Client: The target is a putative ester cyclase from Sphaerisporangium.

Target sequence: MSHSDDFTDRFVEAWNAHDISALVRLFHPDGVMVAPGGVGEDHEQIASMLEQFMIAFPDIKLTLWTALPSGESTALEMVLSGTHLGPFLLPGGGTLSPTGRPIAVRTCTFTTLEGGRIISHRVFFDQFELATQLGCTLHPPDEG

Starting binder, a 70-residue minibinder: MDEEFEKAVDEAEKSIEELLKKAKDEDDKNILEILKEHAEEAKESGPNAENISQLFSIISMLFRFREKLR

In silico complex, binder last:
């Protein structure tokens, strides 16, 4: 219980400090990060995934709302906020040039620790919510 | 339809302003200000799939704020 809560605070603080090295050090050597846009299966890939968000949103911030610990796992309810001021890599390739738009995206994570380090970090957010906040449009398939 | 959408956005904006008065955490205030900006943009652009979805996202987050700040 207390170990998971203390760890959550350290993760959020490192995230909000934009300290990639500190964030990566929280991961177990075999740790995996899974997010809607991709999977990081080693520390270099995980660092790249985290860096992507900080480049696209130089003022990005996680706001913790609820932490629900259970054993070595914790479910987090958070809001991810920032301003789109850098290139954003799109799923499937390409980039979205900075739009200047603010985001506030509801985010949930499930994080499991092994030996006090992240062995599994699963991130959930609505990609359509993010895309619409960035000004992207959804086109229905067949429309008469 | 435009009138109904605009009324719903106006109600969301009103709720945001009320929640801003209750919020004590600067992070919560910042999030509410972003929601206000999104609501204003949606109102100016009018109803389309993206703006209607954004309005529902705003409403969902406002229900959560009411719970959190109760």
């Amino acid at each position: 219980m207390s170990h998971s809560d203390d760890f959550t605070d350290r993760f959020v603080e490192a995230w909000n400090a934009h300290d990639i090295s500190a964030l990566v050090r929280l991961f177990h050597p075999d740790g995996v990060m899974v997010a809607p846009g991709g999977v990081g299966e080693d520390h270099e890939q995980i660092a790249s995934m985290l860096e992507q968000f900080m480049i696209a949103f130089p003022d990005i911030k996680l706001t913790l709302w609820t932490a629900l610990p259970s054993g070595e796992s914790t479910a987090l309810e958070m809001v991810l906020s920032g301003t789109h001021l850098g290139p954003f890599l799109l799923p499937g390739g390409g980039t979205l040039s900075p739009t200047g738009r603010p985001i506030a995206v509801r985010t949930c994570t499930f994080t499991t620790l092994e030996g006090g380090r992240i062995i599994s970090h699963r991130v959930f957010f609505d990609q359509f919510e993010l895309a619409t906040q960035l000004g992207c449009t959804l086109h229905p398939p067949d429309e008469g | 339809m435009d009138e109904e959408f605009e009324k719903a956005v106006d109600e969301a904006e009103k709720s945001i302003e009320e929640l801003l008065k209750k919020a004590k955490d600067e992070d919560d205030k910042n999030i509410l200000e972003i929601l206000k900006e999104h609501a204003e943009e949606a109102k100016e652009s009018g109803p389309n799939a993206e703006n209607i979805s954004q309005l529902f996202s705003i409403i969902s987050m406002l229900f959560r704020f009411r719970e959190k700040l109760r």

Consultant: All the structures and effects described here are predicted by computation, and none has been checked by experiment.

Client: What does D27→R + K68→E do to the starting binder?

Consultant: The modelled interaction gets weaker. On binder helix 2, D27 forms a salt bridge with target K61 and rests against target T63, whereas arginine only hydrogen-bonds to the backbone of target L62. On helix 3, K68 lies against target W65, which glutamate hardly reaches. Either charge reversal could be responsible, and the starting binder remains the baseline.

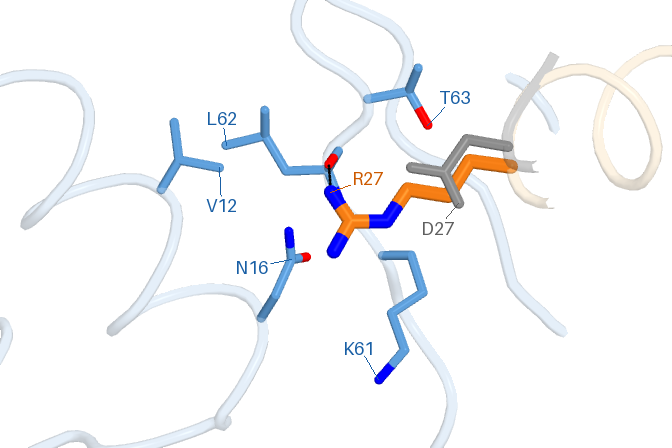
D27→R near target K61, L62 and T63, with the old side chain gray, the new one orange and target residues blue. The close-ups each come from a single predicted structure, whose polar contacts are dashed; some don't hold up in repeat predictions, and the text doesn't count them.

Client: How about D10→S + S53→H + F65→L + K68→R?

Consultant: The modelled interaction is about the same, so the baseline stays. Binder position 10, on helix 1, has no lasting target contact either way. H53 keeps serine's contact with target F128 and adds E129. Binder L65 and R68 both still lean on target W65, and the arginine also hydrogen-bonds to its backbone. These extra contacts bring no net gain.

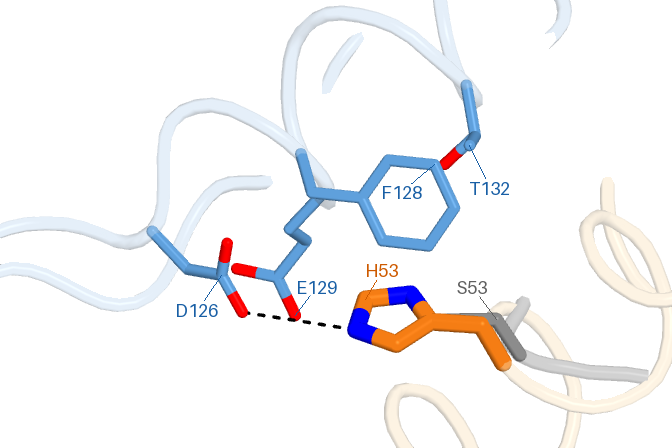
S53→H beside target D126, F128, E129 and T132.

Client: And D28→N + H38→V + E41→Q + S57→H?

Consultant: This makes the modelled interaction much weaker. Binder H38 hydrogen-bonds to the backbone of target P102 and contacts I103 and Q133, while valine only grazes P102. Neutral Q41 gives up the salt bridge to target R101, and H57 touches target F128 and E129 without serine's hydrogen bond to E129. A new hydrogen bond from N28 to target W65 apparently cannot offset these losses.

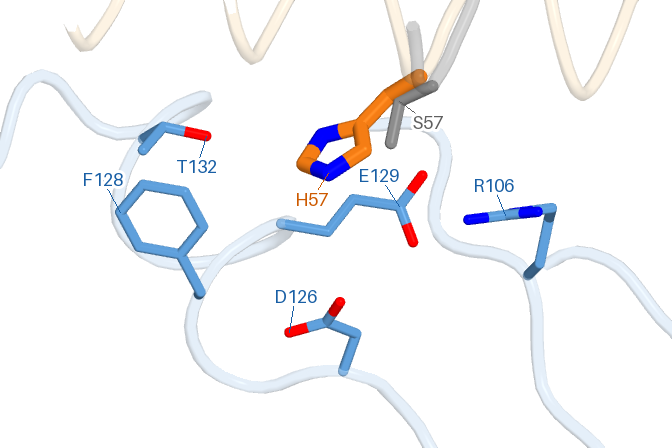
S57→H with target R106, D126, F128, E129 and T132.

Client: What happens with I31→V + I34→Q + E50→W + S60→L?

Consultant: The modelled interaction becomes far weaker, and the binder can no longer be placed reliably. In the baseline, I31 sits against target T63 and V79, and I34 covers target P102, I103 and A104. E50 meets target T132, T137 and the L138 backbone, and S60 hydrogen-bonds to target R106. Shrinking one isoleucine and making the other polar may undermine hydrophobic packing, but there are no trustworthy new contacts to confirm that.

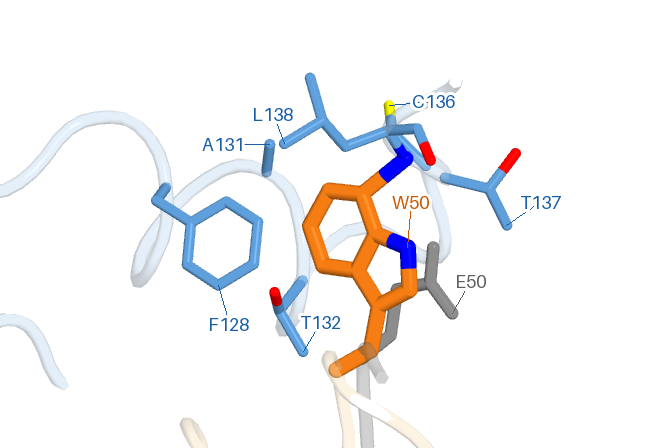
E50→W near target F128, T132, T137 and L138.

Client: What about E37→Q + H38→F?

Consultant: There is little change in the modelled interaction, and the baseline stands. Binder Q37 touches target P102 as glutamate does. F38 loses the backbone hydrogen bond and the contact with target I103, but stays against P102 and Q133. That suggests an aromatic ring can serve here without the hydrogen bond.

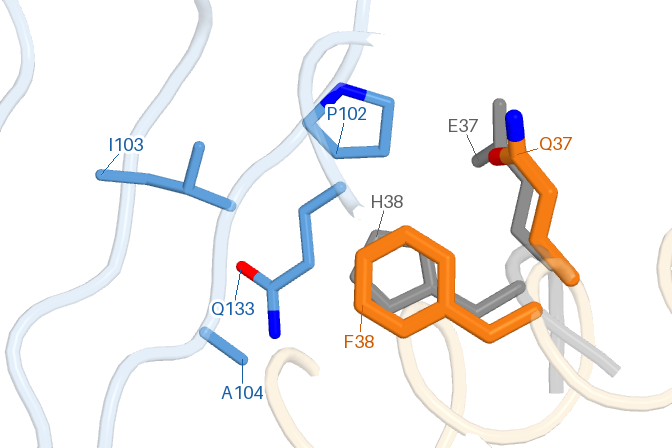
H38→F + E37→Q beside target P102, I103, A104 and Q133.

Client: How does D27→E + S53→P + M61→F + R64→N fare?

Consultant: The modelled interaction holds roughly steady, and nothing is carried forward. Binder E27 stays near target K61 without the salt bridge, and P53 still meets target F128. N64 loses arginine's salt bridge to target E77 and hydrogen bond to T66. F61, however, adds target A104 to methionine's contacts with W65, V79 and R106, so the larger ring may compensate.

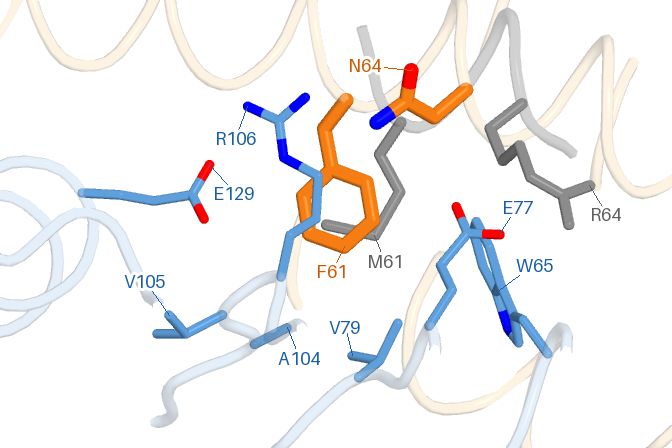
M61→F + R64→N among target W65, E77, V79, A104 and R106.

Client: And E37→W + S45→E + S60→A + M61→L?

Consultant: This leaves the modelled interaction, and the baseline, much as they are. Binder W37 extends from target P102 to R101, while position 45 makes no lasting contact before or after. A60 cannot hydrogen-bond to target R106, and L61 keeps target W65 and R106 but misses V79. The differences may be minor, or may cancel.

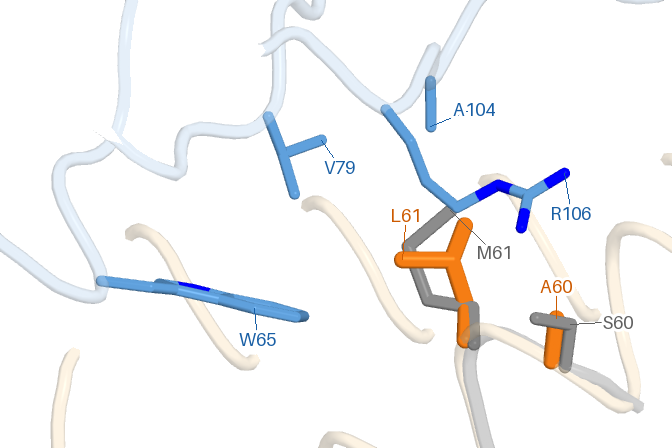
M61→L + S60→A near target W65, V79, A104 and R106.

Client: What comes of R64→N + K68→F?

Consultant: A much weaker modelled interaction. Binder N64 still touches target W65 but loses the polar links to T66 and E77, and F68 makes no lasting contact where lysine lies against W65. R64→N also appears in an earlier design that holds level, so the cost may come from position 68, or from lacking that design's other substitutions.

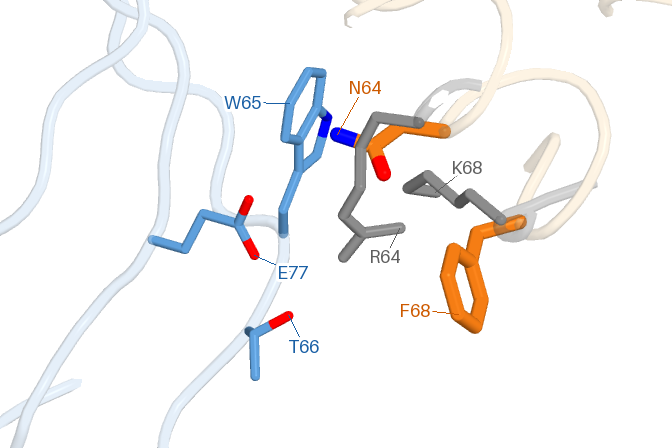
R64→N + K68→F beside target W65, T66 and E77.

Client: How about I34→V + E50→M + S57→V + K68→A?

Consultant: Here the modelled interaction weakens. Binder V34 keeps isoleucine's contacts. M50 gains target F128 but loses the hydrogen bond to the L138 backbone, V57 cannot hydrogen-bond to target E129, and A68 no longer reaches target W65. Lost polar bonds and the shorter side chain at 68 are both plausible causes.

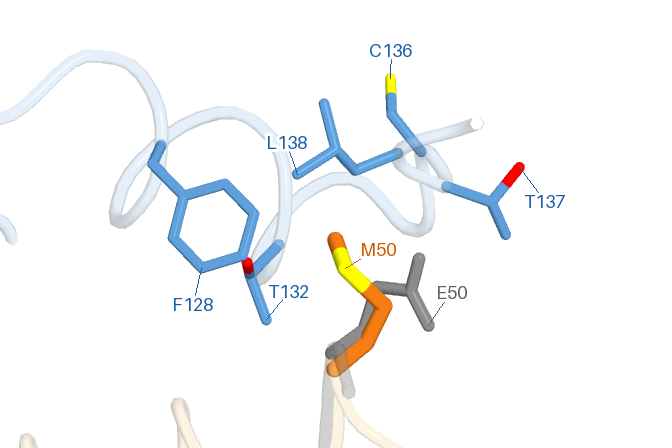
E50→M with target F128, T132, C136, T137 and L138.

Client: And H38→N + F65→A?

Consultant: The modelled interaction is weaker. Binder N38 only brushes target P102 and Q133 and lacks histidine's hydrogen bond, while A65 retains little of phenylalanine's contact with target W65. Both substitutions replace a ring with something smaller, which probably leaves these surfaces poorly covered.

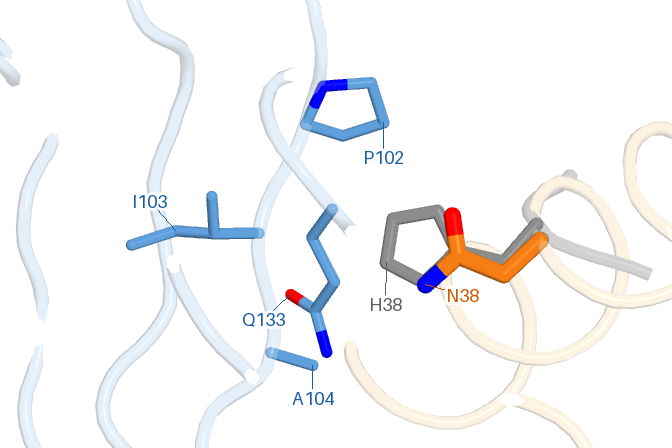
H38→N near target P102, I103, A104 and Q133.

Client: What does N30→H + E37→W + S53→K + K68→R do?

Consultant: The modelled interaction gets stronger, and this design becomes the baseline. Binder H30 comes just within reach of target S81, W37 spreads across target R101 and P102, and R68 stays against target W65. K53 keeps target F128, adds E129 and forms a salt bridge with D126, though it sits near the like-charged R106. W37 and R68 each appear earlier without a net gain, so K53 is a candidate, but no design isolates it.

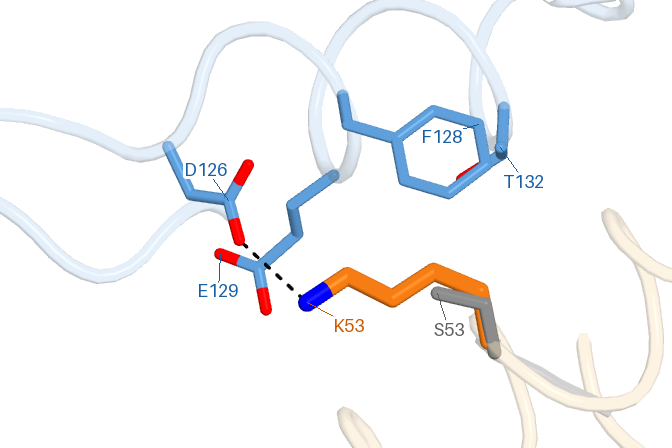
S53→K beside target D126, F128, E129 and T132.

Client: From there, what about E41→T + E50→L + K53→V + S57→F?

Consultant: The modelled interaction hardly shifts, so the baseline is kept. Binder T41 and V53 give up the salt bridges to target R101 and D126. L50 stays on target T132 but trades T137 and L138 for G135 and C136. F57 replaces the hydrogen bond to target E129 with broader contact across F128, E129 and T132. Hydrophobic packing may be making up for the lost polar bonds.

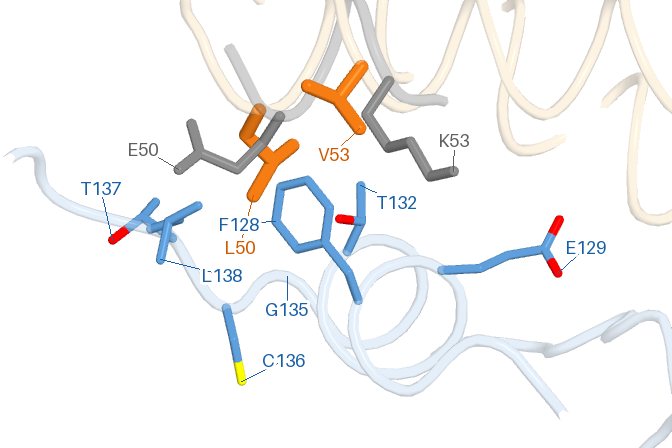
E50→L + K53→V near target F128, E129, T132, G135 and C136.

Client: And F65→S + R68→E?

Consultant: The modelled interaction weakens sharply. Binder F65 and R68 both lie against target W65, and neither replacement keeps a lasting target contact. A tryptophan ring suits hydrophobic and positively charged neighbours, so a small polar serine and a negative glutamate are probably poor partners.

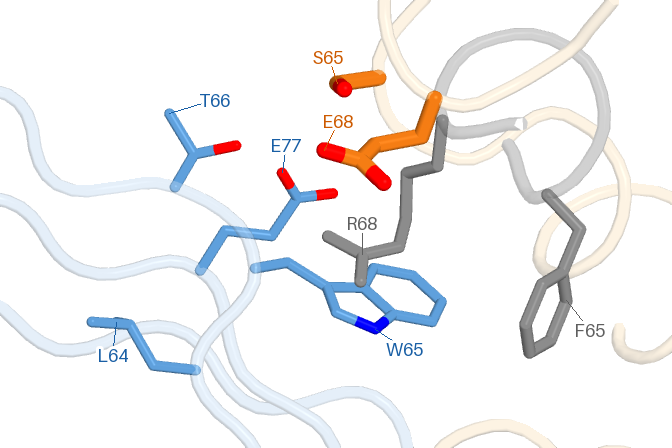
R68→E + F65→S beside target L64, W65, T66 and E77.

Client: How does E41→D + Q54→V fare?

Consultant: This strengthens the modelled interaction, and both substitutions join the baseline. The shorter D41 keeps the salt bridge to target R101. On helix 3, V54 loses glutamine's hydrogen bond to the backbone of target T132 but still sits against that residue, and binder M61 gains contact with target A104. Shorter, less flexible side chains may seat the helices better, though the contacts do not clearly explain the gain.

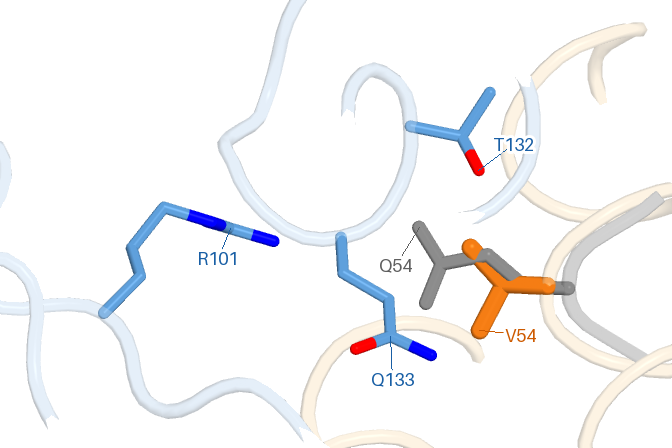
Q54→V near target R101, T132 and Q133.

Client: What happens with H38→D + D41→E + V54→P + R64→L?

Consultant: The modelled interaction ends up far weaker. Binder E41 retains the salt bridge, but D38 loses target P102 and Q133, and P54 loses target T132 and may distort its helix. L64 touches target W65 and R106 but cannot form arginine's polar links to T66 and E77. Several parts of the interface suffer together, so no single substitution can be blamed.

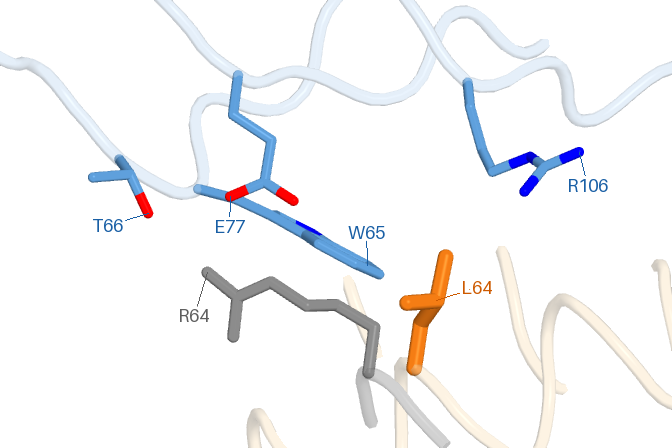
R64→L among target W65, T66, E77 and R106.

Client: And W37→Y + H38→L + V54→I + M61→L?

Consultant: The result is a weaker modelled interaction. Binder Y37 keeps target P102 but not R101, and L38 keeps target Q133 but not the hydrogen bond to P102. I54 meets target T132 as valine does, while L61 loses target V79 and A104. Since L61 appears earlier without a net cost, the smaller footprint at 37 and 38 may matter more.

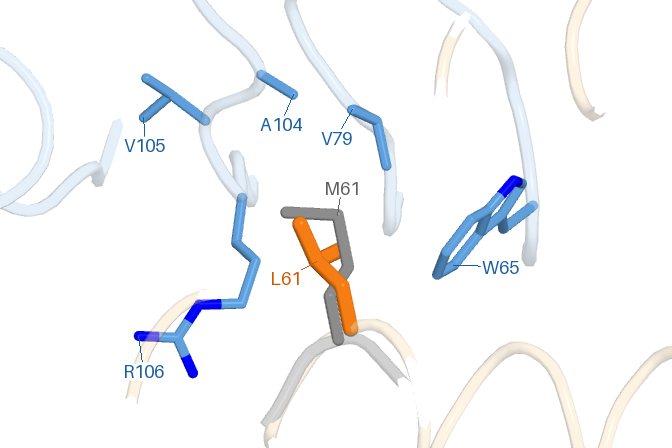
M61→L with target W65, V79, A104, V105 and R106.

Client: What about A49→I + S60→A?

Consultant: The modelled interaction is essentially unchanged, and the baseline stays. Binder I49 only skims target F128 and L138, where alanine has no lasting contact. In this baseline S60 already makes only faint contact with target R106, as does A60, so there seems to be little to lose.

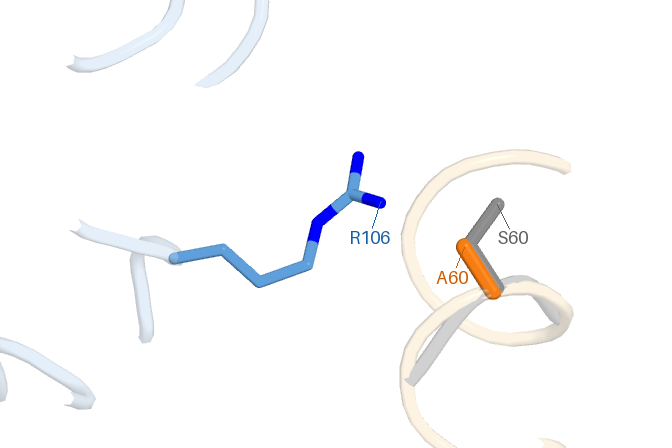
S60→A beside target R106.

Client: And N48→S + M61→L?

Consultant: Again the modelled interaction stays about level, so neither is adopted. Binder position 48 lies in a loop, with no lasting target contact either way. L61 drops target V79 and A104 but keeps W65 and R106, which apparently suffices. This supports looking to the other substitutions to explain the weaker design containing Y37 and L38.

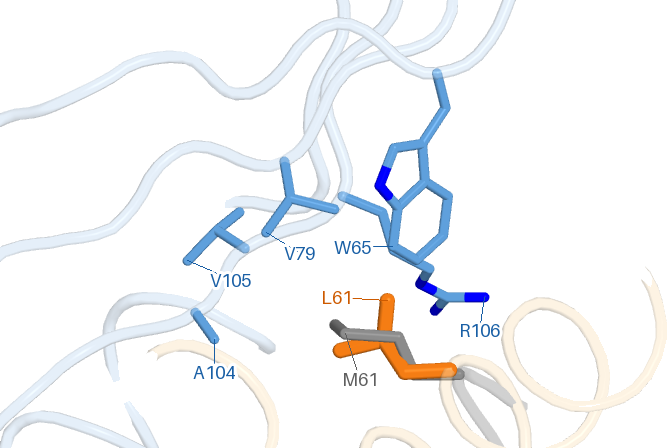
M61→L near target W65, V79, A104, V105 and R106.

Client: Which design is best overall?

Consultant: The one carrying N30→H + E37→W + E41→D + S53→K + Q54→V + K68→R. Its modelled interaction is stronger than the starting binder's, and its interface is confidently predicted.

Final sequence: MDEEFEKAVDEAEKSIEELLKKAKDEDDKHILEILKWHAEDAKESGPNAENIKVLFSIISMLFRFRERLR

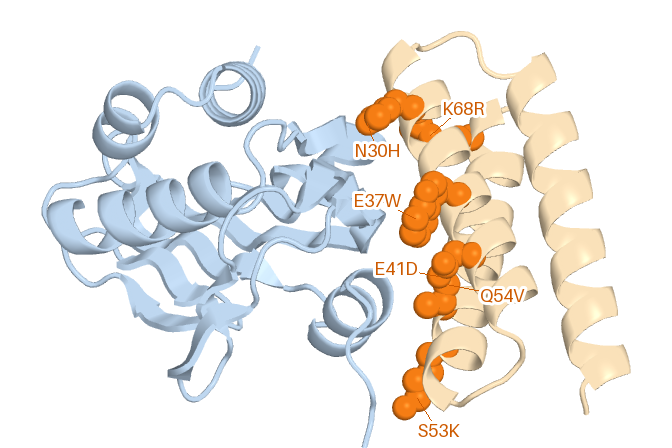
The final complex, with the target pale blue, the binder pale orange and side chains that differ from the start as orange spheres.

Client: So what does this target want from a binder?

Consultant: The predictions favor two helices that combine hydrophobic packing with well-placed charges. On binder helix 2, I31 and I34 cover target T63, V79 and P102 to A104, while acidic D27 and D41 pair with target K61 and R101. Tryptophan at 37 spans target R101 and P102, and position 38 appears to need a ring, histidine or phenylalanine.

On helix 3, target W65 favors a cluster of binder side chains: methionine, leucine or phenylalanine at 61, a large hydrophobic residue at 65, and lysine or arginine at 68. R64 joins them and pairs with target E77. Binder E50, K53, V54 and S57 meet the target surface around F128, E129 and T132, where some hydrophobic replacements are tolerated. The salt bridge from K53 is absent in the final model and does not appear essential.

The predictions argue against small or non-aromatic residues at 38, alanine or serine at 65, and glutamate, alanine or phenylalanine at 68. Arginine at 27, glutamine at 34 and proline at 54 are also suspect. All of these appear alongside other substitutions, so their individual effects remain inferences.